# Fitting a nanobody to a peptidase C39 domain

The surface this nanobody covers is a patch of beta strands and adjoining loops on a peptidase C39 domain-containing protein from Methylophaga. All structures and outcomes here come from computer prediction, and none has been checked by experiment.

The target sequence: MNSQSNYWAIVQEETTGCGIAACANLAQISYAEAKQLANSLGIYAEDKRLWSETAHIRQLLSALNIAASKKQTAFDSWDKLPEKALIALKWREKSGNAFWHWAVFIRQGNDAIVIDSAQRLKSPIRTDFGRMKPKWFIEVE

The starting nanobody: QVQLQESGGGLVQPGGSLRLSCAASGSPLSNYTNGWYRQPPGKQREWVATITVRGIIAYADSVKGRFAISRDNAKNTVYLQMNDLKPEDTAVYYCNAAKLGDESWGQGTQVTVSS

The predicted pose of the binder on its target:
């Protein structure tokens, strides 16, 4: 199968489910399937640690047999991103705590997309790179 | 400025197939990310499929394996092949052409899946 040209884009089915959905998009499984696996590991969408720390998403990726870099790399420019990455969008700090929105970056040759699972978007497939300001990324295989 | 016109909708039985076309004029579709959206009765418009400028293709989970988007740049037309149609696929289908600062929509074509 050519892994480069056809994707199924998963929209999150829970208000704070972007971490679970990002893993679903990387694994190309349904949100329900990713949620079932996450919950079996004690990982829930409403737990703010899923979108304010990296440990839960890394645990879920490991259970999905998806390798992730140990490094959280500061974003510089879109052309420097690897072929697949988790990216932190909508970075915020409140009372000394950081929060973000997980999304998935995929590069295929000279083309790229961000799969953004947020429910309010017209489309989860984003190519408006000038409007997205990632804070950092984690390379994924 | 690109102008879009959908065609190919109609009434079909469950399990049937339809091919939607979206013909463009005014600009080459090859300069745009193209998409199909649908609005089921009484519901908000929802995304169905996308093909990017250089050919990355993505689908909504609900149409996975049943629908195929394609683009013929020589005919300036984007297509949606819909197979194994189900009653829940009943909707007005819209095509879209988008790039930064420029977005166009067609008028829509009705697809009705009913026995």
């Amino acid at each position: 199968m050519n892994s480069q040209s056809n994707y199924w884009a998963i929209v999150q089915e829970e208000t704070t489910g972007c971490g679970i959905a990002a893993c679903a998009n990387l694994a190309q499984i349904s949100y329900a399937e990713a949620k079932q696996l996450a919950n079996s590991l004690g990982i829930y969408a409403e737990d703010k640690r899923l979108w304010s720390e990296t440990a839960h998403i890394r645990q879920l990726l490991s259970a999905l047999n998806i390798a992730a870099s140990k490094k959280q790399t500061a974003f510089d420019s879109w052309d420097k991103l690897p072929e697949k990455a988790l990216i932190a969008l909508k970075w915020r700090e409140k009372s000394g705590n950081a929060f973000w929105h997980w999304a998935v970056f995929i590069r295929q040759g000279n083309d790229a997309i961000v799969i953004d699972s947020a429910q309010r978007l017209k489309s989860p497939i984003r190519t408006d790179f000038g409007r997205m300001k990632p804070k950092w990324f984690i390379e994924v295989e | 400025q690109v102008q879009l016109q959908e065609s190919g909708g109609g009434l079909v039985q469950p399990g049937g197939s339809l091919r939607l076309s979206c013909a463009a004029s005014g600009s080459p579709l090859s300069n745009y990310t193209n998409g199909w959206y649908r609005q089921p009765p009484g519901k908000q418009r929802e995304w169905v499929a996308t093909i990017t400028v250089r050919g990355i293709i993505a689908y909504a989970d609900s149409v996975k394996g049943r629908f195929a988007i394609s683009r013929d740049n020589a005919k300036n037309t984007v297509y949606l092949q819909m197979n194994d149609l189900k009653p829940e696929d009943t909707a007005v289908y819209y095509c879209n052409a988008a790039k930064l600062g420029d977005e166009s929509w067609g008028q829509g074509t009705q697809v009705t899946v009913s026995s």

Residues are numbered sequentially along each chain, with no antibody numbering scheme. At the outset, the binder's CDR2 runs alongside the target's S5 to A9, its framework W47 rests on the target's S123 to I125, and CDR3 reaches the target's K122. Every edit is to the binder, and each variant is built on the baseline, the best design so far.

1. The T33Y, T50N variant is set against the starting design, and its predicted binding is far weaker. T33 in CDR1 grazes the target's T127, while T50 in CDR2 sits against its I125. The variant has no reliable pose, so crowding by tyrosine and a more polar neighbor for I125 are only possible explanations.

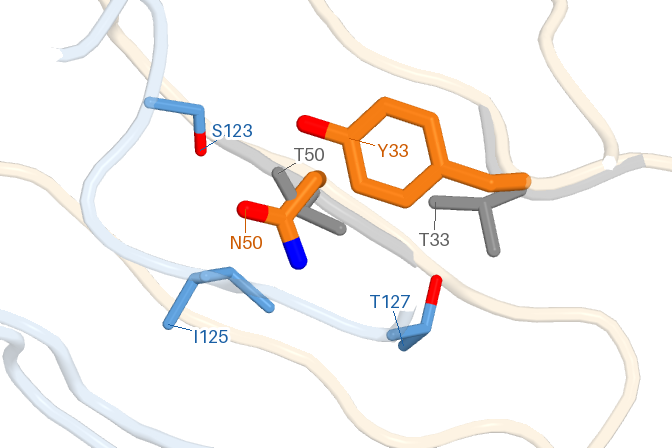
T33Y and T50N laid onto the earlier pose near S123, I125 and T127, with old side chains gray, new ones orange and target residues blue. Dashes in these pictures mark polar contacts in a single prediction; a bond that most other predictions lack is treated as absent in the text.

2. I57N with G101E makes for an essentially unchanged binder in the prediction, so the baseline stays. N57 keeps the backbone hydrogen bonds to the target's S5 and Y7, which need no particular side chain, and adds a bond to N6. In CDR3, E101 finds no lasting partner where glycine brushed the target's R131.

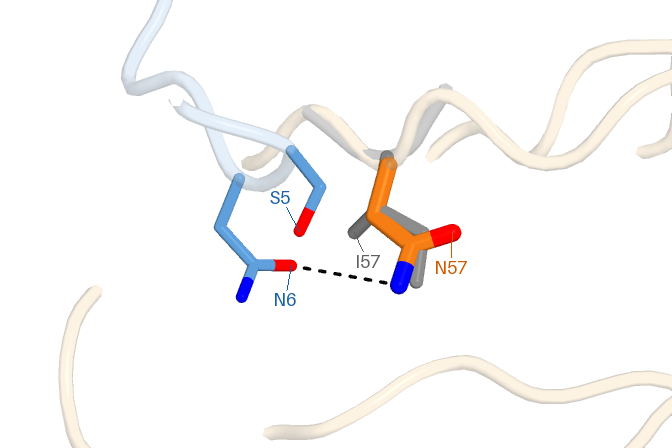
I57N beside the target's S5 and N6.

3. T52I, I56V, A58F and E103D together are computed to be far worse than the baseline. The original residues bond to the target's D111 (T52), cover its Y7 and I113 (I56), touch Y7 and I125 (A58), and form a salt bridge with K122 (E103). With no dependable pose, the loss cannot be traced to any one of them.

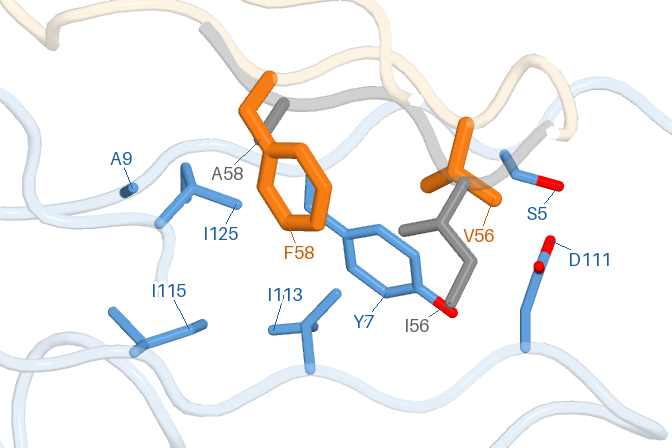
I56V and A58F among the target's Y7, I113 and I125.

4. Next come I57M, L100G and G101R, and the predicted call is enhanced binding. All are carried forward. M57 preserves the backbone pairing, G100 gives up a faint touch on the target's R131, and R101 puts a positive charge near that same arginine, normally a liability. The binder's W47 gains a hydrogen bond to the target's S123, but it also does so in variant 2, so the contacts leave this gain unexplained.

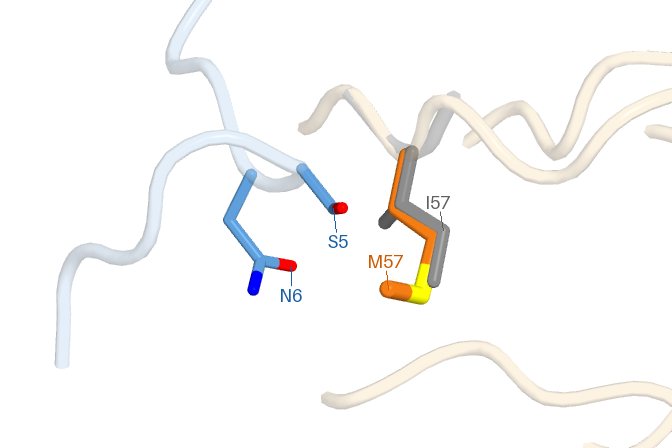
I57M beside the target's S5 and N6.

5. For I56Y with R101V, the modelled result is a large loss relative to the baseline. Y56 still meets the target's Y7 and I113 and makes a backbone bond to D111, but no longer packs against D111 or A112. V101 replaces the charge repulsion with packing on the target's R131. The ring at 56 may fit poorly, though neither edit is tested alone.

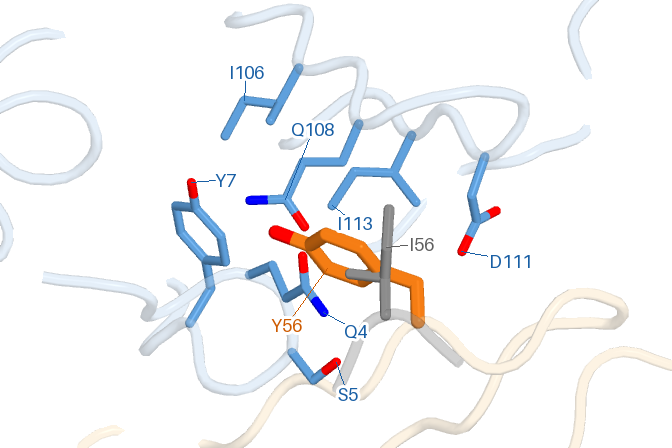
I56Y near the target's Y7, Q108, D111 and I113.

6. Set against the baseline, T52F, V53I, M57I and R101L give far inferior predicted binding. No convincing pose emerges. I57 restores the starting residue, V53 has no regular contact to lose, and L101 removes a charge near the target's R131. One suspect is F52, which replaces a small hydrogen-bonding partner of the target's D111 with a bulky ring.

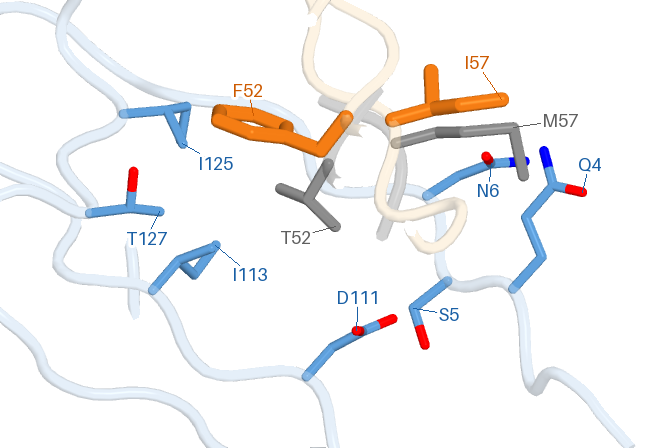
M57I and T52F with the target's S5, N6, D111 and I113.

7. T52A, V53P, I56L and A98E make for a better predicted binder and become the baseline. A52 gives up threonine's hydrogen bond to the target's D111, and P53 only skims that residue, but the binder's G55 and L56 now bond to it through backbone. L56 keeps the packing on the target's Y7 and I113. In CDR3, E98 joins E103 in pairing with the target's positively charged K122. Either region could supply the gain.

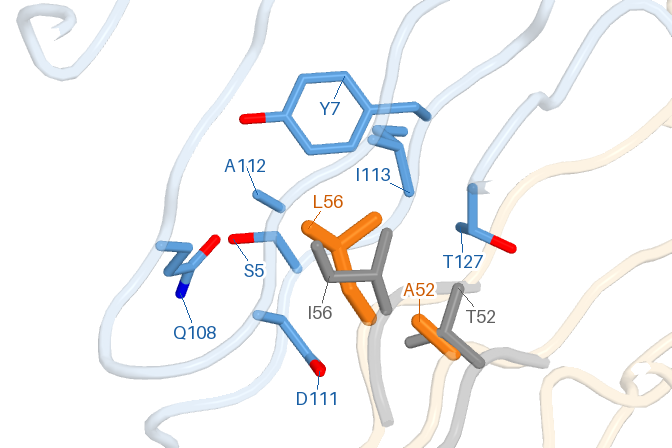
I56L and T52A near the target's Y7, D111 and I113.

8. P53K, M57Q, A58M and Y59N come out about equivalent in the computation and are not kept. K53 adds a backbone bond to the target's D111, and M58 extends to its hydrophobic I113 and I115. Meanwhile Q57 loses its backbone pairing, and N59 stays paired but stops packing on the target's N6 and W8. Gains and losses may cancel.

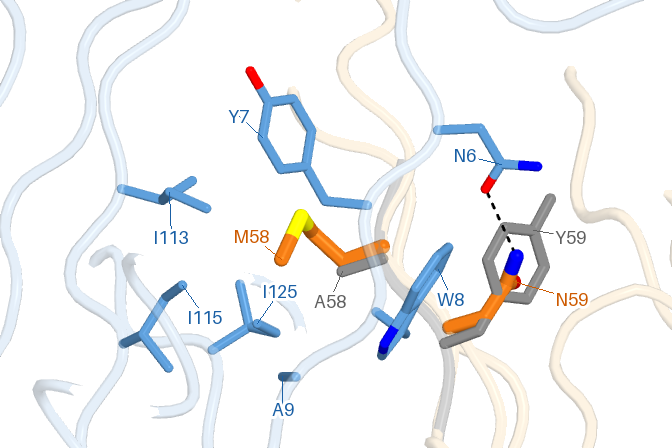
A58M and Y59N with the target's Y7, W8, I113 and I115.

9. With P53K and R101Y, the predicted call is little change in binding, and the baseline stands. K53 again makes a backbone bond to the target's D111, and Y101 lies against R131 in place of a repelling charge. Both look helpful, yet together they bring no clear benefit.

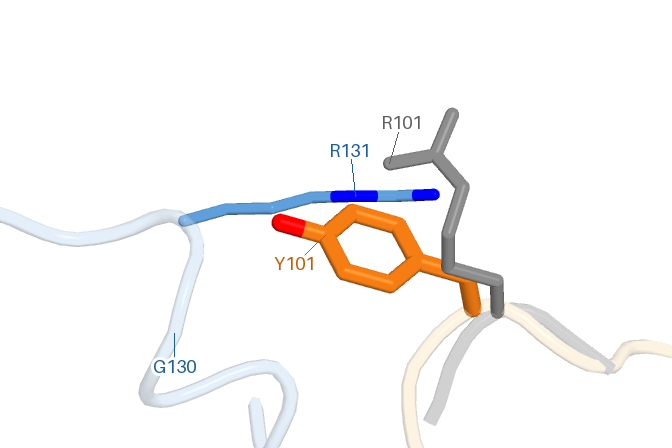
R101Y beside the target's G130 and R131.

10. For R54Y, A58M and Y59V, the modelled result is parity with the baseline, which stays. Y54 reproduces arginine's contacts with the target's N110 and D111, suggesting that the charge is dispensable. M58 spreads over more of the target, including W8 and I115, and V59 keeps its backbone pairing. The binder's M57, however, loses its bond to the target's Y7.

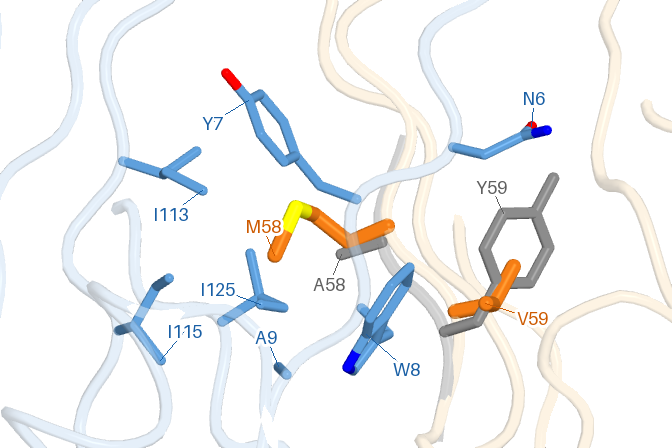
A58M and Y59V with the target's Y7, W8, A9 and I115.

11. The R54F, Y59V, E98D, E103D variant is predicted to bind far more weakly than the baseline. F54 loses the target's N110 and the backbone bond to D111, and V59 comes unpaired from Y7 and A9. D103 retains its salt bridge to the target's K122, but D98 hardly reaches it. Since V59 stays paired in variant 10, the shorter acids or F54 may be unsettling the interface.

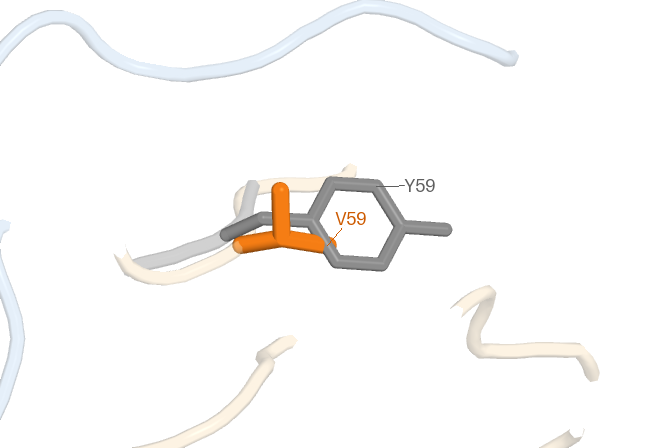
Y59V, with the old binder laid onto the new pose and no target residue close enough to draw.

12. T33V with Y59R makes for a stronger binder in the prediction, and both edits are adopted. V33 trades a hydrogen bond to the target's T127 for packing, which suits threonine's methyl group. R59 holds the backbone bonds to the target's Y7 and A9 without tyrosine's packing on N6 and W8. The binder's A52 and L56 also gain contacts, so a snugger CDR2 may contribute.

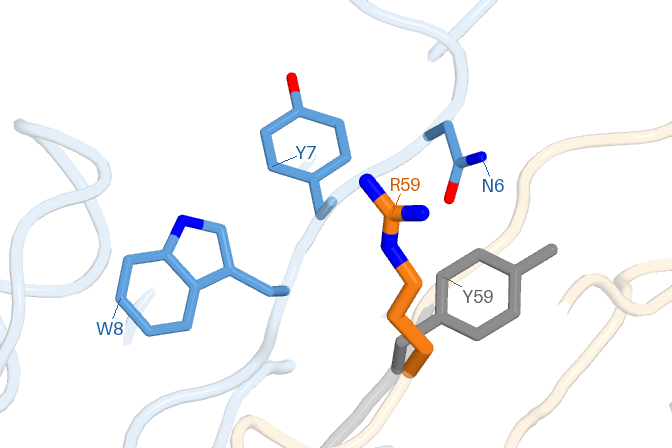
Y59R beside the target's N6, Y7 and W8.

13. T50V, A52M, P53S and L56R are computed to be far worse, and yield no trustworthy pose. In the baseline, T50 touches the target's I125, A52 and P53 lie by D111, and L56 nestles against Y7 and I113. Methionine may be too large at 52, and arginine may be ill suited to leucine's partly hydrophobic site.

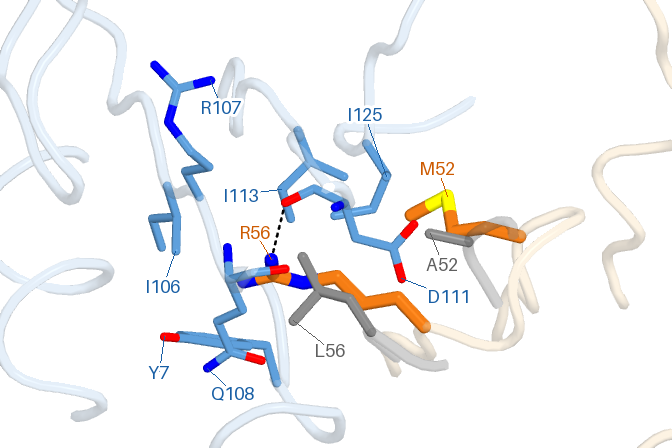
L56R and A52M near the target's Y7, D111 and I113.

14. For R54Y with L56N, the predicted call is sharply reduced binding. The pose shifts: Y54 moves from the target's N110 and D111 to Q108, N56 keeps only I113, and the binder's W47 loses A9 and its bond to S123. Because Y54 is tolerated in variant 10, losing leucine's hydrophobic bulk is the likelier cause.

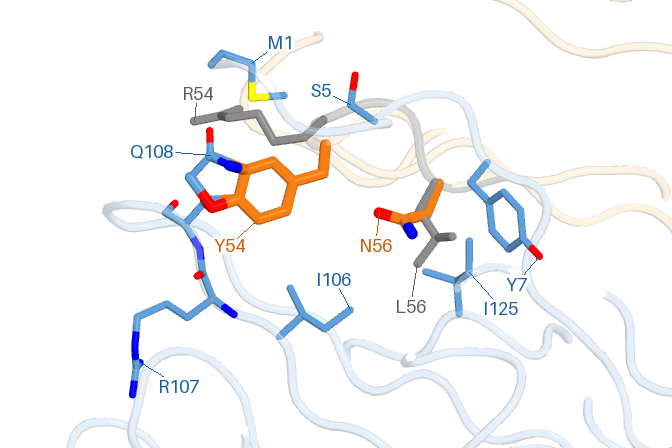
L56N and R54Y near the target's Y7 and Q108, with the old binder laid onto the new pose.

15. For V33I, G55V and E103K, the modelled result is a large loss relative to the baseline. I33 still packs on the target's T127, and V55 keeps the backbone bond to D111 while adding Q108. K103 forfeits the salt bridge to the target's K122, and the binder's Y37 loses that lysine too. The charge reversal is the most plausible culprit.

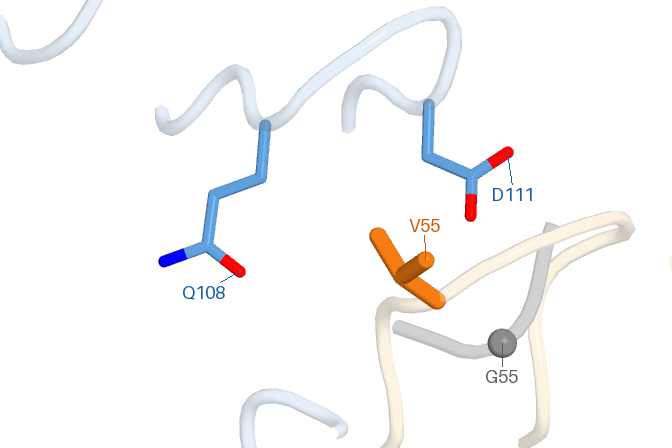
G55V beside the target's Q108 and D111.

The best design is variant 12, which includes the edits from variants 4 and 7 and is predicted to bind far better than the start, with a confidently modelled interface.

Its sequence: QVQLQESGGGLVQPGGSLRLSCAASGSPLSNYVNGWYRQPPGKQREWVATIAPRGLMARADSVKGRFAISRDNAKNTVYLQMNDLKPEDTAVYYCNAEKGRDESWGQGTQVTVSS

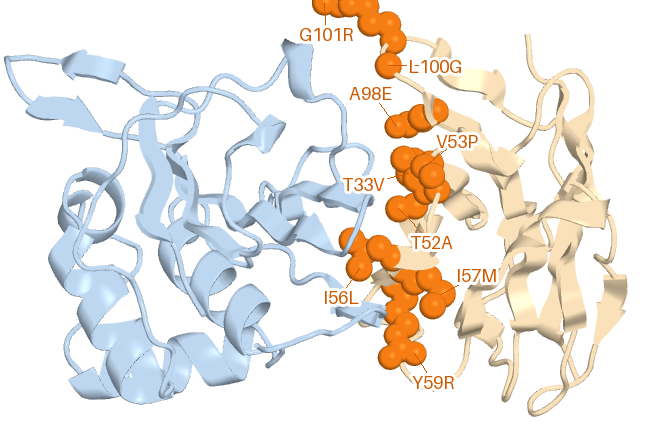
The final complex, with the target pale blue, the binder pale orange and side chains that differ from the start as orange spheres.

What does this target want? The predictions favor a CDR2 whose residues 57 and 59 pair with the target's S5, Y7 and A9 through backbone, leaving some freedom in their side chains. They favor an aliphatic residue such as leucine at binder position 56, against the target's Y7 and I113, and a small one at 52, with 54 to 56 making backbone bonds to D111. They also favor the binder's V33 on the target's T127, T50 on I125, and glutamates at 98 and 103 flanking K122. Framework Y37 and W47 cover the target's K122 to I125 loop, though neither is varied.

The predictions argue against bulk at binder position 52, aromatic or polar replacements at 56, replacing T50, and shortening or reversing the acids near the target's K122. Each warning rests on combined edits, so these are patterns to test. Extra contacts at 53, 58 and 101 bring no clear predicted reward.